The starting design is a nanobody set against a probable Fe(2+)-trafficking protein from Pseudomonadota.

Target sequence: MARMVHCIKLNKEAEGLDFPPLPGDLGKKIWQNVSKEAWAGWLKHQTMLINENRLNMADPRARQYLIKQTEKYFFGDGADQAAGYVPPPAA

Starting nanobody: QVQLQESGGGLVQPGGSLRLSCAASGRSSGFYVDGWFRQAPGKGREFVASIDWDGSYTDYTDSVKGRFTISRDNAKNTMYLQMNNLKPEDTATYYCARLLAFTFTREAEFYEHWGQGTQVTVSS

Modelled complex:
Amino acid sequence: MARMVHCIKLNKEAEGLDFPPLPGDLGKKIWQNVSKEAWAGWLKHQTMLINENRLNMADPRARQYLIKQTEKYFFGDGADQAAGYVPPPAA
Amino acid sequence: QVQLQESGGGLVQPGGSLRLSCAASGRSSGFYVDGWFRQAPGKGREFVASIDWDGSYTDYTDSVKGRFTISRDNAKNTMYLQMNNLKPEDTATYYCARLLAFTFTREAEFYEHWGQGTQVTVSS
Repeated sequence: MARMVHCIKLNKEAEGLDFPPLPGDLGKKIWQNVSKEAWAGWLKHQTMLINENRLNMADPRARQYLIKQTEKYFFGDGADQAAGYVPPPAA
Repeated sequence: QVQLQESGGGLVQPGGSLRLSCAASGRSSGFYVDGWFRQAPGKGREFVASIDWDGSYTDYTDSVKGRFTISRDNAKNTMYLQMNNLKPEDTATYYCARLLAFTFTREAEFYEHWGQGTQVTVSS
């Protein structure tokens, strides 16, 4: 029997995720408030951000960027559109 | 495209141990999570464990917690599953899989690349 959540992105009751999709408090908040359908929508947007900004998995700034964008997508004013990634300033 | 190849399966007595390996080859891009799934005859693929690309986070299904350990060696492009205290119910074909996203899930349908499988048989 599928676990149901009130999905804040879709504004309706929908099937939730089996467990938190990210570690930490953000992952728990997503698990509690975001449906599987809405999460799949974010993964499509995540792929666009990775490709358009040429994010590099060896760069820890890229992981932090994606975490911040996930939070903005569901709980903030919205994630970046294409080509929104700005590398940290040089020292 | 990523190619995955399992090895290390075999026949073992109850209480025994095996270590499975999943060697990755080919071009890999983006962020990913790797997992182990298993399938007994006549059943669907069951999630066993997962690990992210740098090993920061792991996840295990309840029936293997404390017995199985997932790890990786990125210098060798290889993921491992150490299986201790094996039980007859662990008998299955074990598959490694890769999901090309920064997400964790136990659902096989999200994983995009699969190995060919390695047989683990636990029998006295």

Residues are numbered sequentially along each chain, without an antibody numbering scheme. All structures and outcomes here come from computer prediction, and real binding may differ.

The nanobody engages the target with all three of its CDR loops. In CDR1, Phe31 lies against the target's Ile50, Leu55, Asn56, Met57, Ala62 and Leu66, while Tyr32 meets Met57. In CDR2, Asp52 and Asp54 form salt bridges with the target's Arg63, and Trp53 leans on the same arginine. CDR3 sets Phe102 among the target's Leu22, Arg63, Leu66 and Ile67, hydrogen-bonds to Trp39 through Thr103, and runs along the target loop from Asp18 to Pro23. This is the first working design, the reference that stands until a variant outranks it.

## Tyr32 to isoleucine

Tyr32→Ile ranks about level with the working design and is not adopted. Isoleucine keeps this CDR1 position in touch with the target's Met57, so an aromatic ring seems unnecessary for that nonpolar contact. Elsewhere, the binder's Glu109 gains a salt bridge to the target's Lys36, while Asp52 loses its bridge to Arg63.

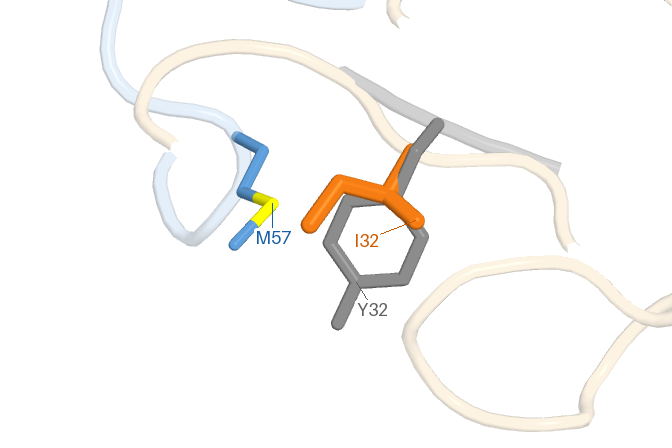
Tyr32→Ile beside the target's Met57, with the old side chain in gray, the new one in orange and target residues in blue. Dashes in these pictures mark polar contacts in a single prediction; a bond that most other predictions lack is treated as absent in the text.

## Tyr57 to arginine

Tyr57→Arg ranks far lower. The CDR2 tyrosine rests on the target's Pro23, whereas the variant cannot be placed reliably on the target. A long, positively charged side chain may be a poor neighbor for that proline, though there are no new contacts to confirm it.

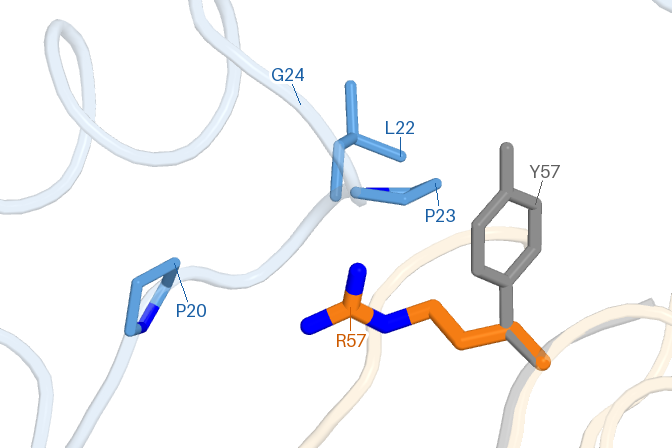
Tyr57→Arg laid onto the earlier pose, near the target's Pro20, Leu22, Pro23 and Gly24.

## Glu107 to proline

Glu107→Pro is predicted to diminish binding sharply. In CDR3, the glutamate sits close to the like charge of the target's Asp18 but forms a salt bridge with Lys36. Proline removes both the possible repulsion and the bridge, and no dependable binding mode emerges. Its rigid ring may also distort the loop, so charge need not be the whole explanation.

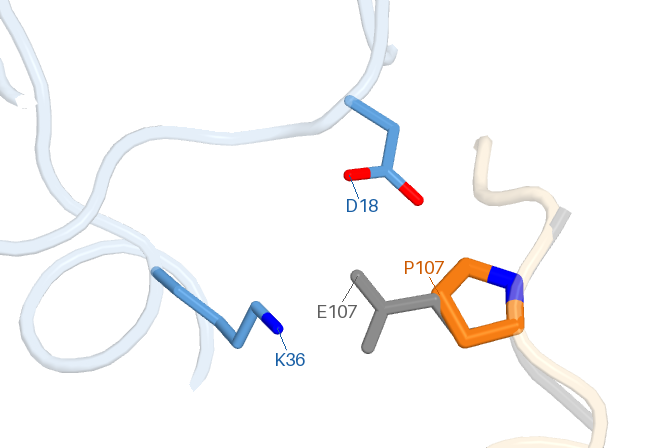
Glu107→Pro laid onto the earlier pose, with the target's Asp18 and Lys36.

## Asp52 to tyrosine

With Asp52→Tyr, the ranking is essentially unchanged, and the working design stays. The salt bridge to the target's Arg63 disappears, and the tyrosine only grazes Leu22 and Pro23. New CDR3 contacts, including the binder's Glu109 pairing with Lys36, may compensate. This particular bridge to Arg63 appears dispensable.

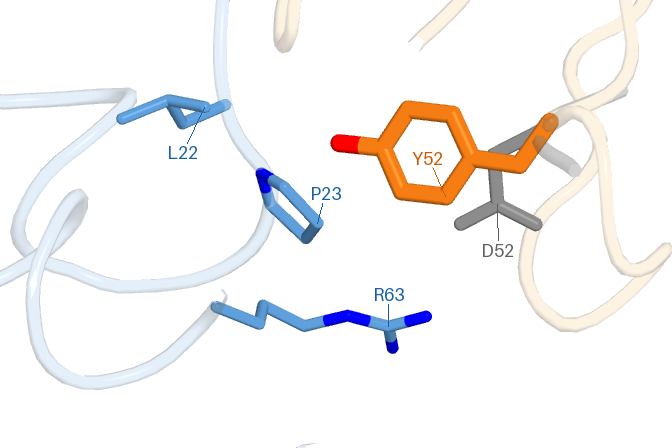
Asp52→Tyr with the target's Leu22, Pro23 and Arg63.

## Thr105 to aspartate

Thr105→Asp ranks much lower, leaving the nanobody's placement uncertain. The threonine has no consistent contact with the target at this stage, so lost contacts do not explain the result. A negative charge in the middle of CDR3 may be hard to accommodate at the interface, or may alter the loop's shape.

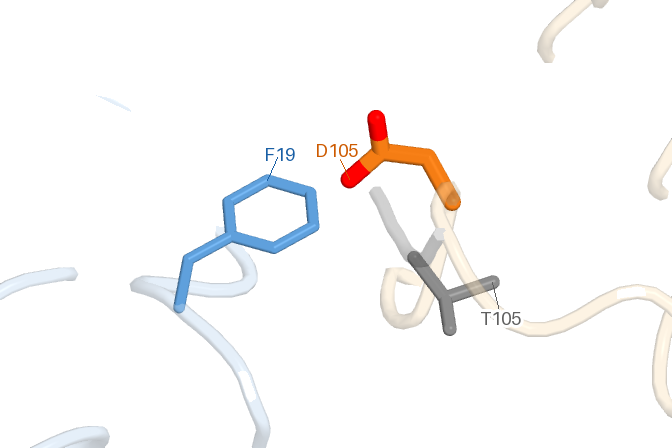
Thr105→Asp laid onto the earlier pose, near the target's Phe19.

## Asp59 to asparagine

Asp59→Asn is predicted to boost binding, and this variant becomes the working design. Both side chains lie against the target's Phe19, but a neutral amide plausibly suits the aromatic surface better than a carboxylate of similar size. Farther away, the binder's Glu107 settles against the target's Lys36 and Glu109 forms a salt bridge with it. That bridge also appears in variants that rank no higher, so it is unlikely to explain the gain alone.

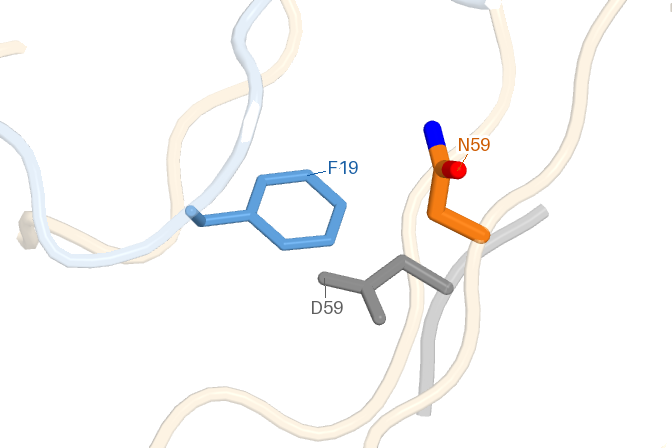
Asp59→Asn beside the target's Phe19.

## Phe104 to glutamate

The Phe104→Glu variant falls far below the working design in rank. In CDR3, the phenylalanine covers the target's Pro21 and Pro23, and its backbone hydrogen-bonds to that of Pro21. With glutamate, no trustworthy arrangement of the complex is found. Proline rings pair well with aromatic faces, and a charged side chain is probably a poor substitute.

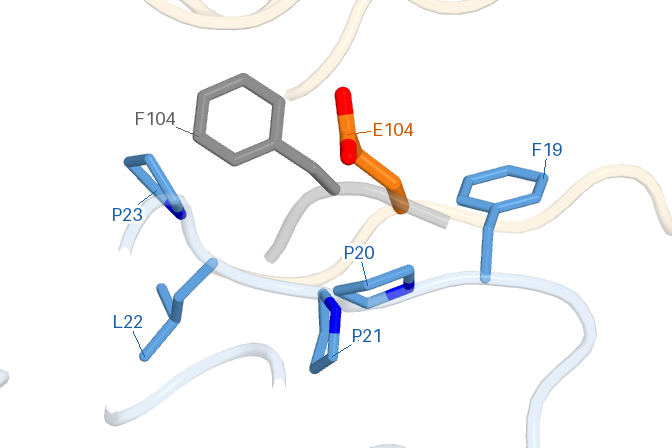
Phe104→Glu alongside the target loop from Phe19 to Pro23.

## Tyr57 to valine

Tyr57→Val makes little difference to predicted binding and is set aside. The tyrosine now touches the target's Pro23 and Arg63, while valine only brushes Pro23. Since these contacts can be given up cheaply, the earlier arginine result probably reflects what arginine introduces more than the loss of the ring.

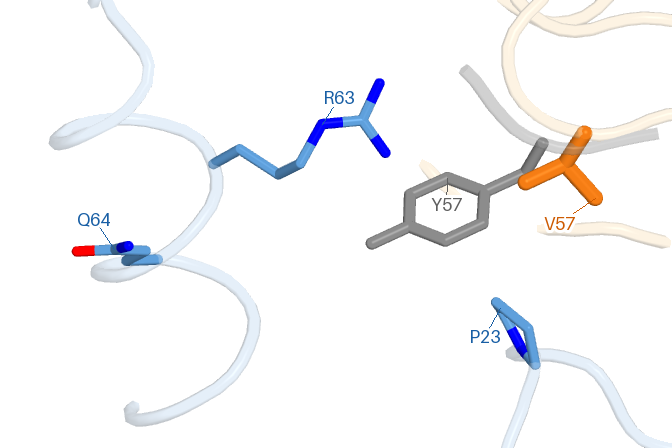
Tyr57→Val with the target's Pro23, Arg63 and Gln64.

## Phe102 to asparagine

A steep drop in predicted binding follows Phe102→Asn. The CDR3 phenylalanine occupies a site formed by the target's Leu22, Arg63, Leu66 and Ile67, and its backbone hydrogen-bonds to Gln46. The variant has no well-defined position on the target. Asparagine is smaller and polar, and would likely leave this largely hydrophobic site poorly filled.

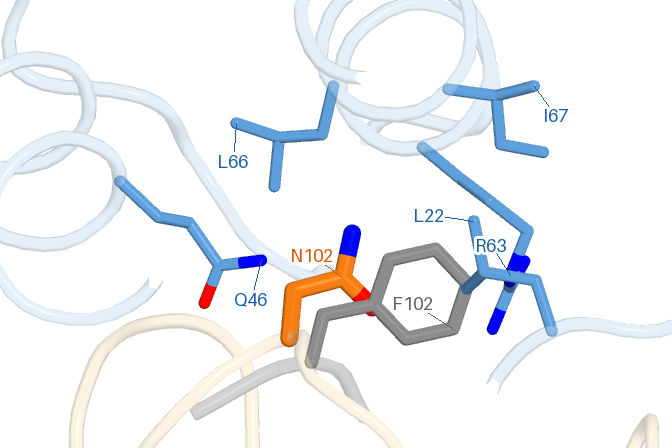
Phe102→Asn laid onto the earlier pose, among the target's Leu22, Gln46, Arg63, Leu66 and Ile67.

## Trp53 to serine

Trp53→Ser ranks far lower. In the working design, this CDR2 tryptophan lies against the target's Met57 and Arg63 and hydrogen-bonds to the Met57 backbone. Serine makes no lasting contact. The binder's Phe102 picks up Met57, but Phe31 loses Ile50, Leu55 and Asn56, which suggests that the tryptophan also helps keep CDR1 seated.

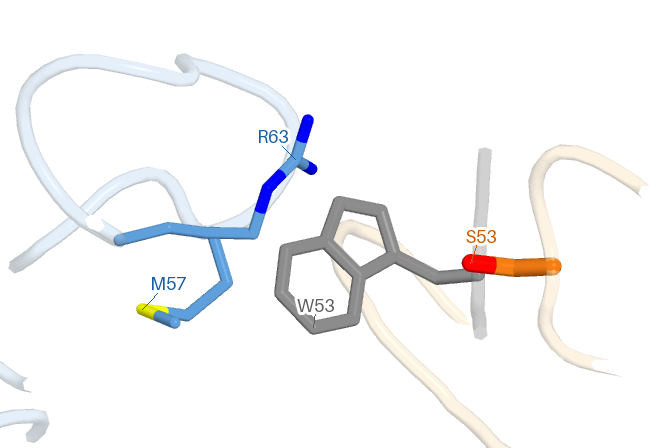
Trp53→Ser with the target's Met57 and Arg63.

## Phe104 to glycine

Phe104→Gly is expected to diminish binding greatly, and the complex has no reliable geometry. Glycine could in principle keep the backbone hydrogen bond to the target's Pro21, but it has no side chain to cover Pro21 and Pro23, and it makes the loop more flexible. Taken with the glutamate result, this points to the ring itself as important.

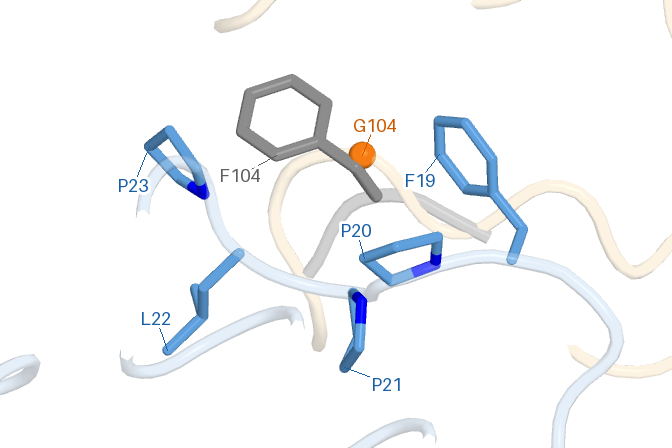
Phe104→Gly laid onto the earlier pose, beside the target loop from Phe19 to Pro23.

## Tyr32 to valine

Tyr32→Val ranks lower. Unlike tyrosine or the earlier isoleucine, valine makes no sustained contact with the target's Met57. The neighboring Phe31 gains the target's Arg63 but loses Leu55 and Asn56. Valine is one carbon smaller than isoleucine and may be too small to support this part of CDR1, although the two were tried in slightly different designs.

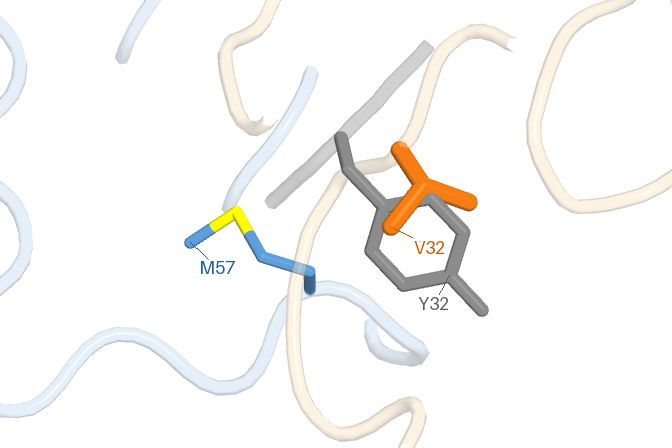
Tyr32→Val near the target's Met57.

## Phe102 to tryptophan

Phe102→Trp ranks higher and is carried forward with Asn59. Tryptophan keeps the contacts with the target's Leu22, Arg63, Leu66 and Ile67, along with the backbone hydrogen bond to Gln46. Its larger ring probably fills the site more completely.

The rest of CDR3 adjusts. Thr103 and Glu107 gain hydrogen bonds to the target backbone at Pro21 and Asp18, respectively, and Phe110 reaches Leu17. In exchange, Glu107 gives up its salt bridge to Lys36 and Phe104 its side-chain contact with Pro21, while Asn59 in CDR2 leaves Phe19.

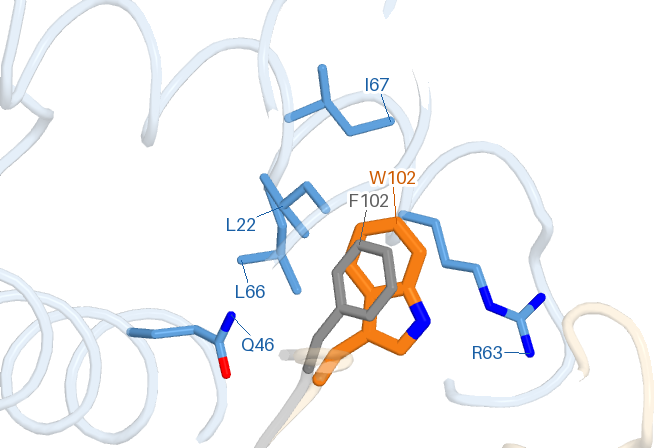
Phe102→Trp among the target's Leu22, Gln46, Arg63, Leu66 and Ile67.

## Tyr32 to glutamate

Predicted binding diminishes markedly with Tyr32→Glu. The tyrosine by now only skims the target's Met57, and glutamate has no stable contact. Although the contacts given up in the previous swap return, the binder's Trp53 loses its hold on Met57, hydrogen bond included, and Phe31 loses Ala62. Position 32 may therefore matter mainly as nonpolar support for its neighbors.

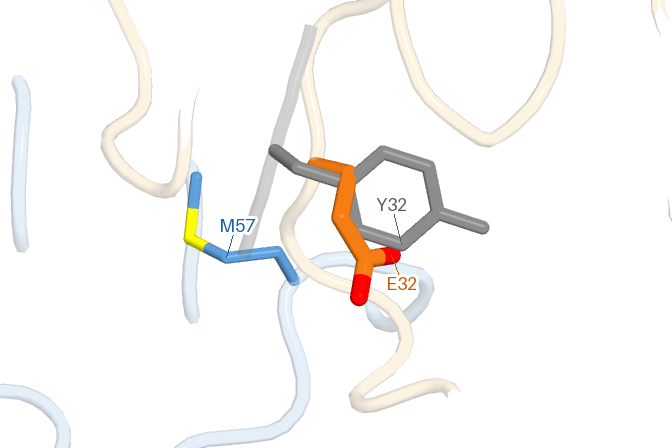
Tyr32→Glu near the target's Met57.

## Ser56 to tryptophan

Ser56→Trp is predicted to boost binding and joins the working design. The CDR2 serine makes only marginal contact with the target's Arg63, whereas tryptophan reaches both Arg63 and Pro23. A broad aromatic face suits arginine and proline alike, and with no other contacts changing, the added coverage is the likely source of the gain.

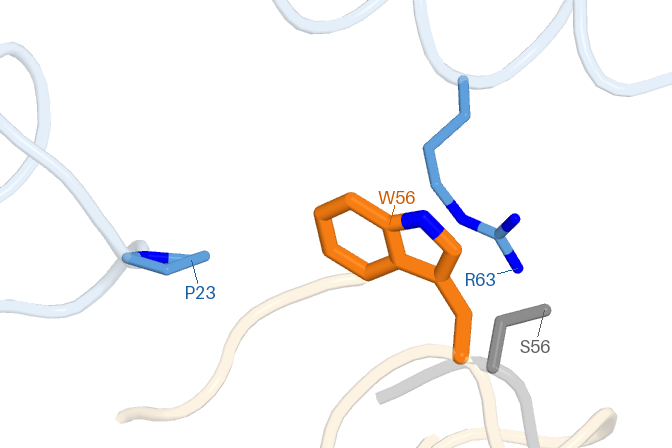
Ser56→Trp with the target's Pro23 and Arg63.

## Phe31 to leucine

The Phe31→Leu variant ranks lower. Leucine retains the target's Ile50, Met57 and Leu66 but no longer reaches Leu55, Asn56 or Ala62. Hydrophobic character alone seems insufficient at this CDR1 position, where the wider phenyl ring spans more of the patch.

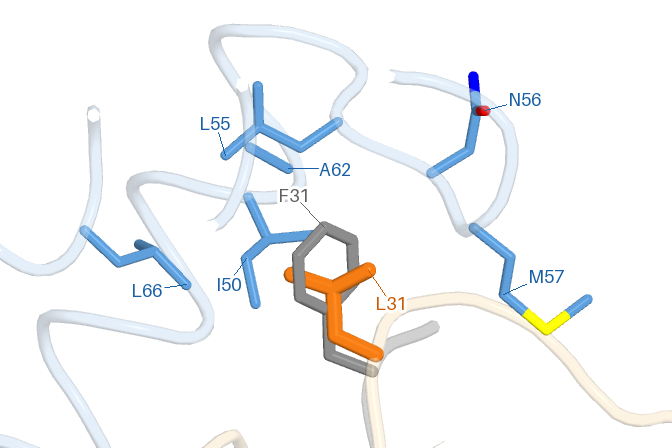
Phe31→Leu among the target's Ile50, Leu55, Asn56, Met57, Ala62 and Leu66.

## Tyr57 to histidine

Tyr57→His leaves the ranking about where it was, so tyrosine stays. The smaller ring rests on the target's Pro23 just as tyrosine does. Together with the valine result, this suggests an undemanding position that accepts varied, mostly uncharged side chains.

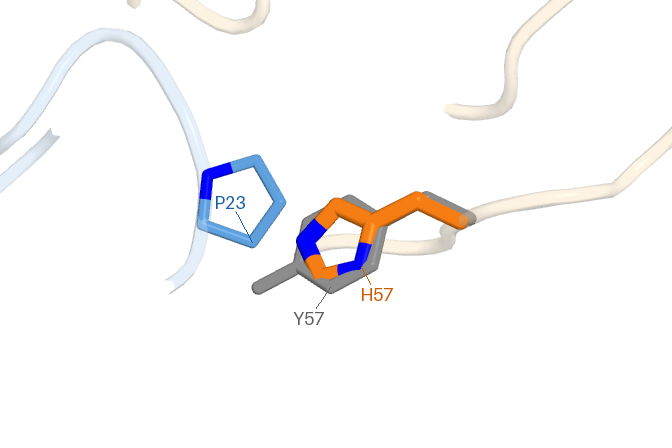
Tyr57→His beside the target's Pro23.

## The resulting design

The best design carries Ser56→Trp/Asp59→Asn/Phe102→Trp. It ranks far higher than the starting nanobody, and its interface is predicted with confidence.

Final nanobody: QVQLQESGGGLVQPGGSLRLSCAASGRSSGFYVDGWFRQAPGKGREFVASIDWDGWYTNYTDSVKGRFTISRDNAKNTMYLQMNNLKPEDTATYYCARLLAWTFTREAEFYEHWGQGTQVTVSS

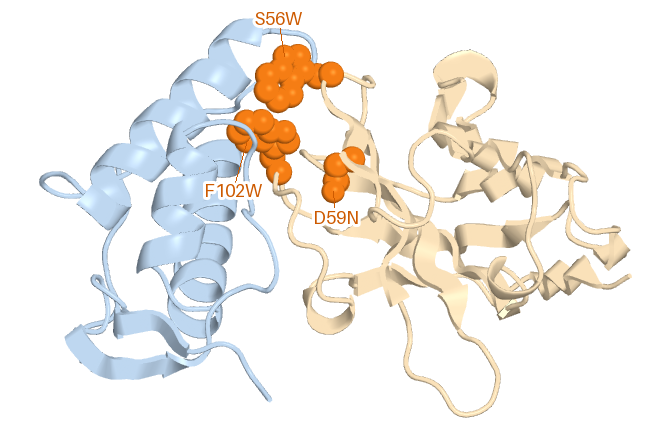
The final complex, with the target in pale blue, the binder in pale orange and side chains that differ from the start as orange spheres.

## What this target wants

The predictions favor large aromatic side chains at the center of the interface. The binder's position 102 does best with tryptophan, set against the target's Leu22, Arg63, Leu66 and Ile67. Phe31 spreads over the patch around the target's Ile50, Met57 and Leu66, and Trp53 joins Met57 to Arg63. Phe104 follows the target's proline-rich loop, and tryptophan at binder position 56 spans Pro23 and Arg63.

Around this core, the predictions favor tyrosine or isoleucine at binder position 32 and neutral asparagine over aspartate at 59. The binder's Asp52 and Asp54 pair with the target's Arg63, and Glu109 with Lys36, although Asp52 can give way to tyrosine at little predicted cost. Binder position 57 accepts tyrosine, histidine or valine.

The changes to avoid in the binder, by the same predictions, are smaller side chains at 31, 53, 102 and 104, valine at 32, acidic residues at 32, 104 and 105, arginine at 57 and proline at 107.